Side-chain requirements for a minibinder against a universal stress protein

The target was a nucleotide-binding universal stress protein of the UspA family, from Paenibacillus. Its site comprised a β-strand, the neighbouring helix and the loops around them.

Target sequence: MIYSKIVVAYDGSEISEKALDSAIKLAKLNHFSNLEIIHVIHIPKYVVGEAVYIPPVEINTDYSDHIVAQIQQSLLNLTNTHIEIRQGSPAQTILDYAEEVSADLIVIGSRGLNAISEFILGSVSHNVVQHAKIPVLVVK

Starting minibinder, 85 residues: DDDGDGDVTLEVDEEGNKIIVRVFIDGKEVATLELSEKDKDKIVKLLSVDIDDDQVWFKVRIGNRLSYFNSSDKNYVEFVIEALR

This is the structural model for those sequences.
Amino acid sequence: MIYSKIVVAYDGSEISEKALDSAIKLAKLNHFSNLEIIHVIHIPKYVVGEAVYIPPVEINTDYSDHIVAQIQQSLLNLTNTHIEIRQGSPAQTILDYAEEVSADLIVIGSRGLNAISEFILGSVSHNVVQHAKIPVLVVK
Amino acid sequence: DDDGDGDVTLEVDEEGNKIIVRVFIDGKEVATLELSEKDKDKIVKLLSVDIDDDQVWFKVRIGNRLSYFNSSDKNYVEFVIEALR
């Protein structure tokens, strides 16, 4: 199966690097594939009365440049790539972004930066698998 | 020195249900970024053009978020490098 627009979630962990490598291999199967890399800066939602509230904060370019440089090391010979830095709840932001760009595959690591249990999906990957409307490739 | 020898400009256009950001250097279109209609009213600002290992990366701010994208046409890499020298 050849995918045309692949969204991979990246958080800098070893598992997310494996997810990125897998997404790159899949994108190379079709020269017209777009590879989208999403990094979510987690900010908690909270409720004030009946409203859900997320403070508007401009993303710091020094932080984002640092994470982007790590991603770019994997992309040296690949064109048609886009790196997106967003704030929000990680799983929901990944799902929303994939729908927004009309992705036909989500690639995600089984765990994030702070997970140590080898046999349990992290909360982000579990939520993405549960709610995605397109195929999800979970990389271990 | 003034690196403005290459005039770098953005054009932001609505095309159907999509927003197209076009990057021009010396009047030549060198890159595009497609955004969804959710970005219709957001301010788009080109922050930098970076050359790394014969790739050209464009950094843009879209409202409060950041997007980085590369040129899709390797024929423009040499043009961009010369224009920004």
């Amino acid at each position: 199966m050849i995918y045309s627009k692949i969204v991979v979630a990246y958080d800098g962990s070893e598992i997310s690097e494996k997810a990125l490598d897998s997404a790159i291999k899949l994108a190379k199967l079709n020269h017209f594939s777009n590879l989208e890399i999403i990094h979510v800066i987690h900010i908690p939602k909270y409720v004030v009365g009946e409203a859900v509230y997320i403070p508007p904060v401009e993303i710091n370019t020094d932080y984002s440049d640092h994470i982007v440089a790590q991603i770019q090391q994997s992309l040296l010979n690949l064109t048609n790539t886009h790196i997106e830095i967003r704030q929000g709840s990680p799983a929901q932001t990944i799902l929303d972004y994939a729908e927004e760009v009309s992705a036909d595959l989500i690639v995600i690591g089984s765990r994030g930066l702070n997970a140590i249990s080898e046999f349990i999906l992290g909360s982000v990957s579990h939520n993405v698998v549960q709610h995605a409307k397109i195929p999800v490739l979970v990389v271990k | 020195d003034d690196d403005g020898d290459g005039d770098v400009t953005l054009e932001v256009d609505e095309e159907g249900n999509k927003i197209i950001v076009r990057v021009f250097i010396d009047g030549k279109e060198v890159a595009t970024l497609e955004l969804s209609e959710k970005d219709k009213d957001k301010i788009v600002k080109l922050l930098s053009v970076d050359i790394d290992d014969d790739q050209v990366w464009f950094k843009v701010r879209i409202g409060n978020r950041l997007s980085y994208f590369n040129s899709s046409d390797k024929n423009y890499v040499e043009f961009v490098i010369e224009a920004l020298r």

All structures and binding outcomes described here were computed rather than measured.

In the starting model, the binder's sixth strand paired with target residues 81 to 85, while its fifth strand faced the helix. Each variant was compared with its parent, the best design so far, and its swaps were carried forward only if it improved on that parent.

The first variant, D13T/D52K, replaced aspartates in the binder's first and fourth strands, neither in steady contact with the target. Predicted affinity rose, and this became the parent. Thr13 made no lasting contact, whereas Lys52 lay against target Gln72 and hydrogen-bonded to it. Lysine's longer reach may explain the gain, although the swaps were not tested separately.

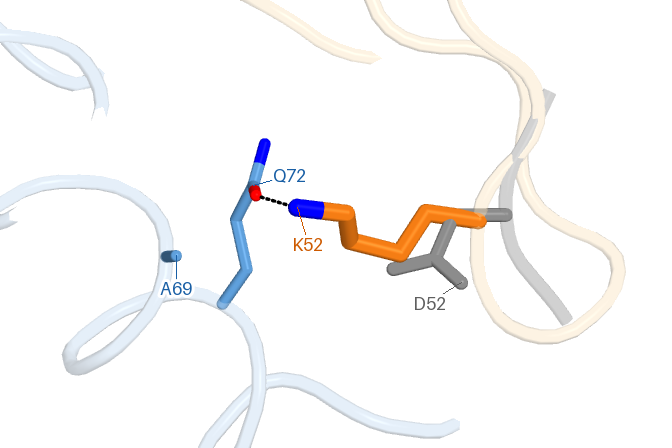
D52K beside target Ala69 and Gln72, with the old side chain gray, the new one orange and target residues blue. Dashes in these pictures mark polar contacts in a single prediction; the text follows the consensus of the predictions, so the two can differ.

Binding was next evaluated for K74Q, at a lysine in the binder's helix with no stable target contact. The swap neither helped nor hurt predicted binding. Glutamine also found no partner, suggesting that this charge mattered little.

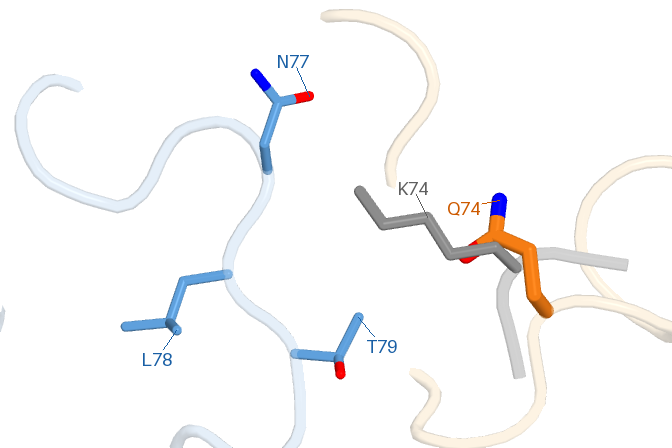
K74Q with target Asn77, Leu78 and Thr79.

R65V removed a sixth-strand arginine that formed a salt bridge with target Glu84 and rested against the like-charged Arg86. Its modelled affinity came out far behind the parent's. Valine touched both target residues but could not form the bridge, and the backbone hydrogen bond from binder Asn64 to target Ile59 disappeared. The arginine probably secured this end of the strand pairing.

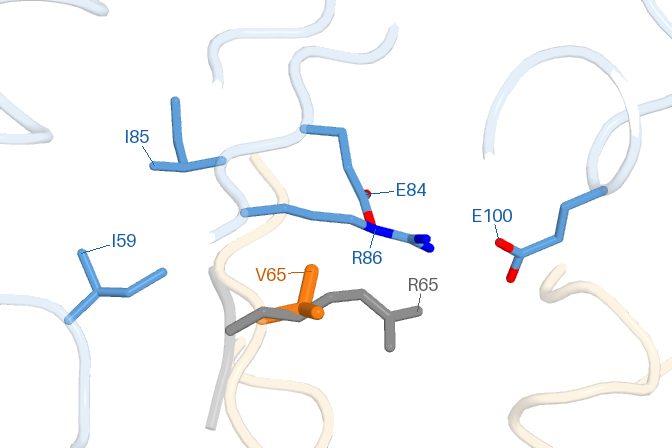
R65V with target Ile59, Glu84, Ile85, Arg86 and Glu100.

L33Q/Q55M altered a third-strand leucine lying against target His82 and a fifth-strand glutamine that hydrogen-bonded to the target backbone at Leu75 and Leu78. The binder's predicted hold was weaker. Gln33 only grazed His82, while Met55 lay against target Asn77 and Thr79 without the hydrogen bonds, which its side chain cannot donate. Either loss could have been responsible.

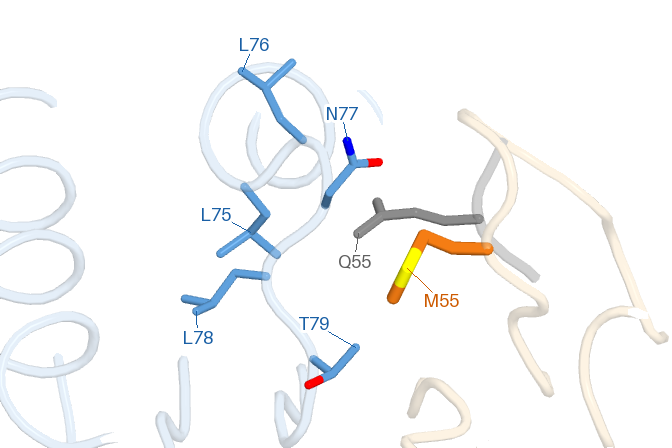
Q55M beside target residues Leu75 to Thr79.

W57R/K74D combined a swap at the non-contacting helix lysine with replacement of a fifth-strand tryptophan nestled among target Gln72, Leu75 and Ile83. Computed affinity fell sharply. Arg57 scarcely reached Gln72, binder Lys52 lost its contacts with that residue, and Asp74 had no steady partner. Losing the broad aromatic surface was the likelier cause, though a contribution from Asp74 could not be excluded.

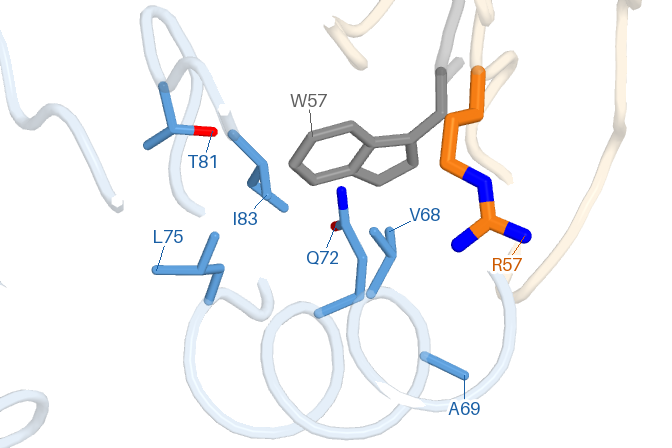
W57R with target residues including Gln72, Leu75 and Ile83.

K74H placed histidine at the same unengaged helix position. Predicted binding was neither helped nor harmed. His74 met target Thr79, but binder Lys52 no longer packed against target Gln72, and binder Arg61 lost its hydrogen bond to target Ile59. These changes may have cancelled out.

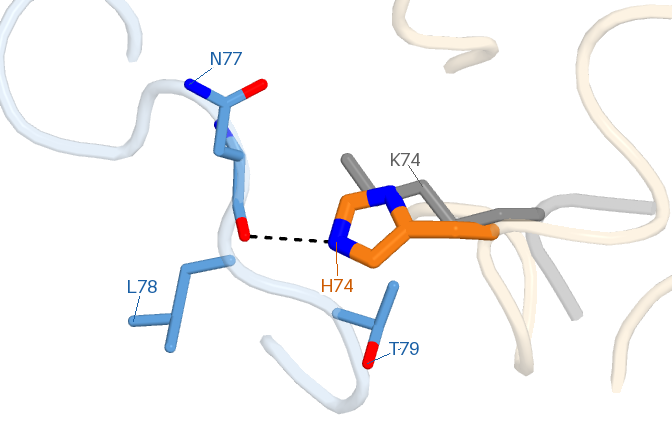
K74H with target Asn77, Leu78 and Thr79.

I62V shortened a fifth-strand isoleucine that had no persistent target contact. The variant came out ahead in predicted affinity and became the parent. Valine likewise stayed off the target. Binder Lys74 now touched target Asn77, while some packing against target Gln72 and His82 was lost, so the contacts did not explain the gain.

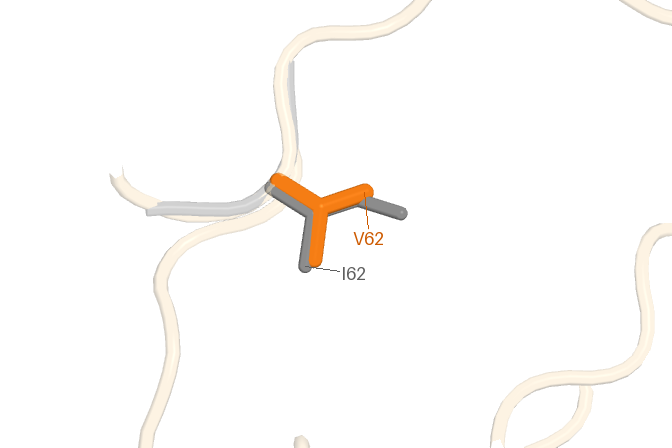
I62V, with no target residue near enough to draw.

T32S/N70P changed a third-strand threonine with no steady contact and a sixth-strand asparagine with several. Asn70 had touched target Thr79 and hydrogen-bonded to Leu78, Asn80 and Thr81, pairing backbone to backbone with the last. The modelled hold was stronger, and both swaps passed into the new parent. Ser32 stayed off the target, and Pro70 kept only the Thr79 packing. Proline may have stiffened the strand end enough to offset the lost hydrogen bonds, but its effect was not isolated.

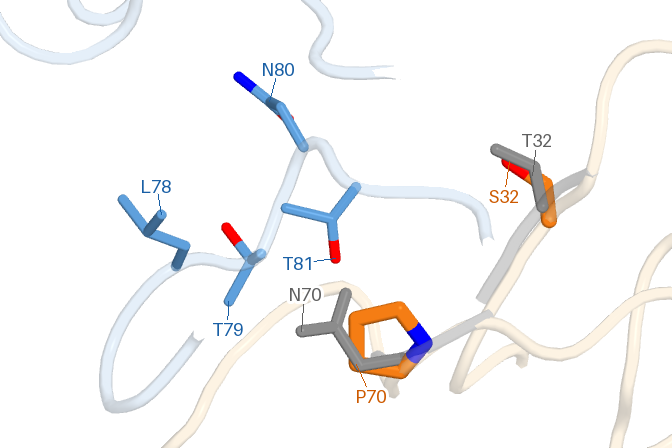
N70P and T32S, with target Leu78, Thr79, Asn80 and Thr81.

R65K substituted lysine for the arginine that bridged to target Glu84 and leaned on Arg86. Expected affinity was greatly lowered. The binder shifted its pose, and Lys65 made no stable contact. Positive charge alone thus seemed insufficient, perhaps because arginine's flat guanidinium group can both pair with a carboxylate and stack against another arginine.

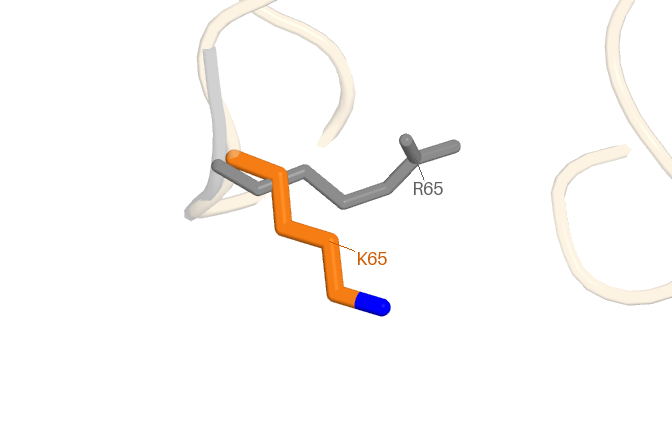
R65K, with the old binder laid onto the new pose and no target residue near enough to draw.

F69Y added a hydroxyl to a sixth-strand phenylalanine that only brushed target Thr81. This hurt predicted binding severely. Tyr69 packed against target His82 and hydrogen-bonded to it, while binder Leu33 lost its contact with that histidine. The tyrosine may have displaced a more useful interaction, though the contacts hardly accounted for so large a drop.

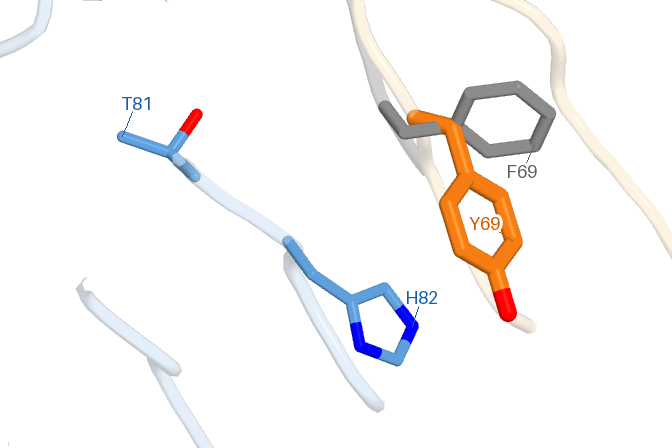
F69Y with target Thr81 and His82.

L47N/R65N replaced a fourth-strand leucine that grazed target Thr61, together with the arginine paired with target Glu84. In computed affinity it fell far behind the parent. The binder could not be placed reliably, so no new contacts could be assigned. Loss of the arginine was a plausible cause, with the share of L47N unknown.

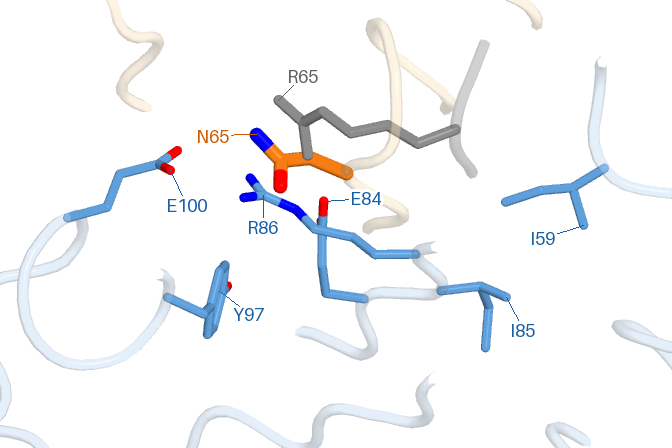
R65N laid onto the parent's pose, with target residues including Glu84, Arg86 and Tyr97.

L66I/F79K changed a sixth-strand leucine lying against target Ile59, Thr61 and Ile85, and a helix phenylalanine without steady target contact. The predicted hold was much weaker. Ile66 kept the backbone hydrogen bond to Ile85 but lost Thr61, and Lys79 did not engage the target. The β-branched isoleucine may have fitted poorly, or the lysine may have disturbed the binder's own fold.

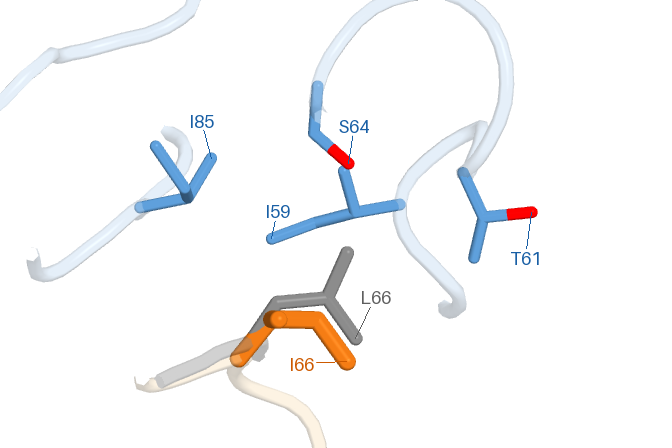
L66I with target Ile59, Thr61, Ser64 and Ile85.

V8S exchanged a first-strand valine that lay away from the interface. Predicted affinity was essentially unaltered. Serine made no target contact either, which probably explained the tolerance.

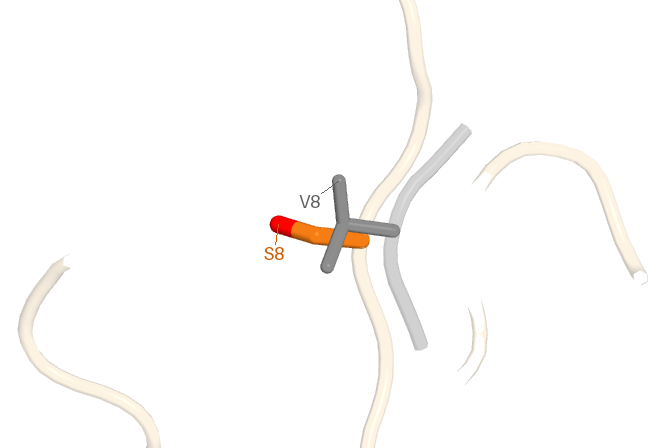
V8S, with no target residue near enough to draw.

Binding was then evaluated for L66I/S72T, involving the leucine against target Ile59, Thr61 and Ile85 and a loop serine that skimmed target Thr79. The pair hurt modelled binding. Thr72 remained marginal, while Ile66 kept its backbone bond but packed only against Ile59. Both variants carrying Ile66 had lost the Thr61 contact, suggesting that leucine's shape fitted better, although neither isolated the swap.

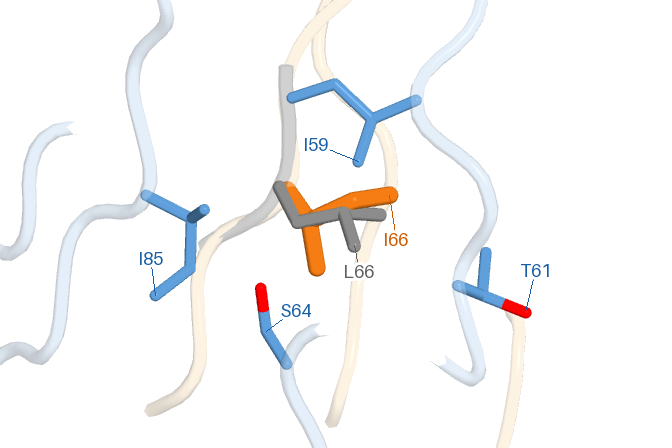
L66I in the L66I/S72T variant, with target Ile59, Thr61, Ser64 and Ile85.

R65L put a hydrophobic side chain in place of the arginine contacting target Glu84 and Arg86. Its predicted affinity trailed the parent's by a wide margin. No dependable pose emerged, consistent with a need for polar interactions that leucine cannot supply.

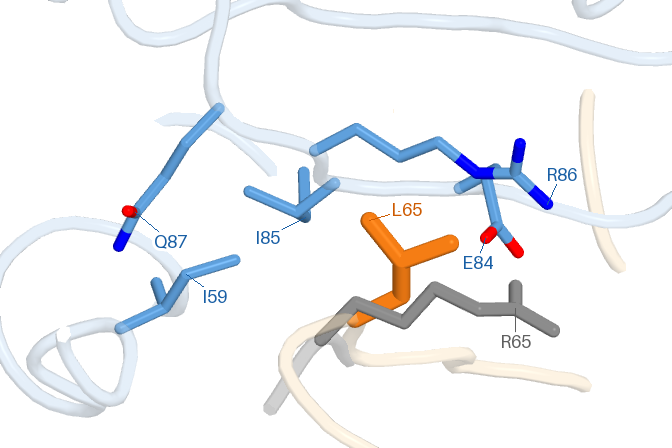
R65L laid onto the parent's pose, with target residues including Glu84, Arg86 and Gln87.

T9S/I19L made conservative swaps in the binder's first and second strands, where neither residue had a lasting target contact. The computed hold was about the same. Both new residues also stayed clear of the target, presumably leaving the interface undisturbed.

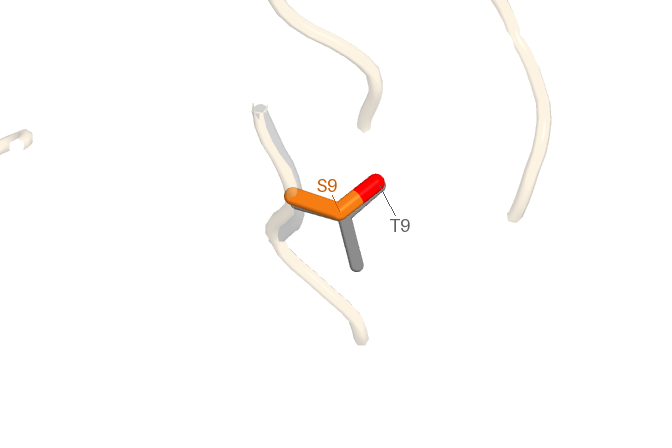
T9S, with no target residue near enough to draw.

R65V was then made in the current parent, whose arginine still contacted target Glu84 and Arg86. Predicted affinity dropped steeply. This time the valine variant had no reliable pose, suggesting that the swaps acquired in between had not relieved the dependence on arginine.

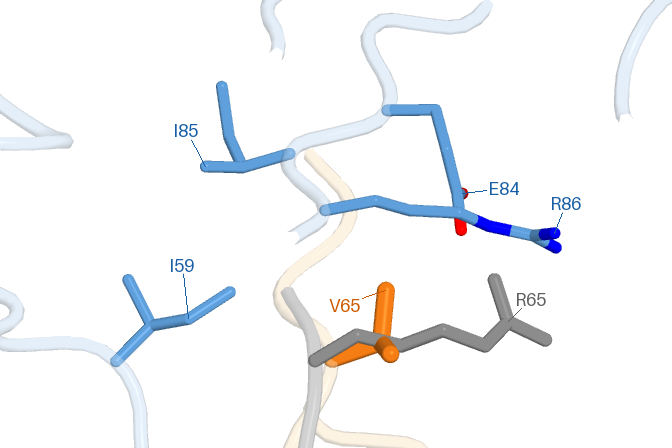
R65V laid onto the parent's pose, with target Ile59, Glu84, Ile85 and Arg86.

D53I replaced a binder loop aspartate resting against target Leu76. The swap badly hurt predicted binding. Ile53 contacted target Gln73 instead. Aspartate suits tight turns much better than isoleucine does, so an altered loop shape was one possible explanation.

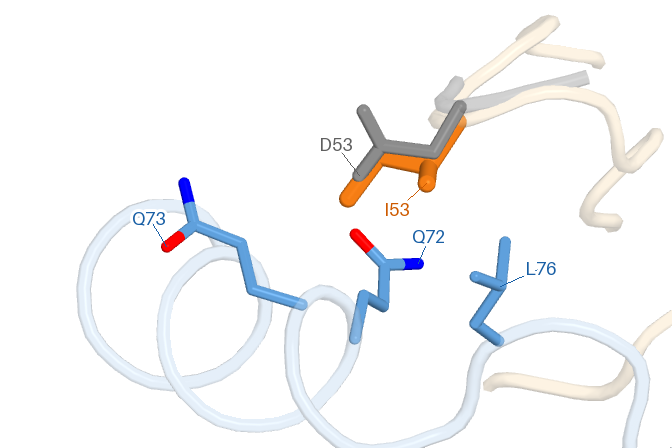
D53I with target Gln72, Gln73 and Leu76.

The best design overall was therefore D13T/T32S/D52K/I62V/N70P, which was predicted to bind far better than the starting design and had a confidently modelled interface.

Final sequence: DDDGDGDVTLEVTEEGNKIIVRVFIDGKEVASLELSEKDKDKIVKLLSVDIKDDQVWFKVRVGNRLSYFPSSDKNYVEFVIEALR

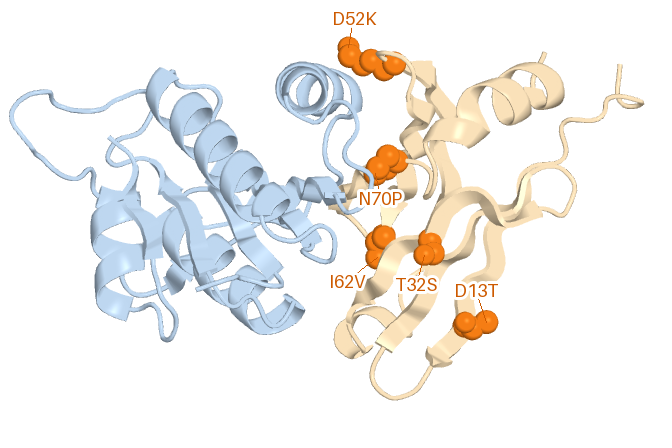
The final complex, with the target pale blue, the binder pale orange and side chains that differ from the start as orange spheres.

Taken together, the predictions favored a binder that paired with the target strand, joining the backbones of binder Leu66 and Tyr68 to target Ile85 and Ile83. The clearest side-chain requirement was arginine at binder position 65, facing target Glu84 and Arg86, where even lysine did not substitute. Paired swaps pointed less firmly to tryptophan at 57, leucine at 66, and a hydrophobic residue at 33 or a hydrogen-bond donor at 55. Binder Lys59 and Tyr68 made polar contacts with target Asp65, as did binder Ser67 with target His82 and Glu84, but these positions were never varied.

The favored design also had Lys52 against the target helix, Val62 off the interface and Pro70 against target Thr79, although only the valine's benefit was isolated. Binder positions 8, 9, 19 and 74 tolerated some change. The predictions argued against replacing Arg65, putting isoleucine in place of Asp53 or extending Phe69 to tyrosine, even though that tyrosine offered a new hydrogen bond.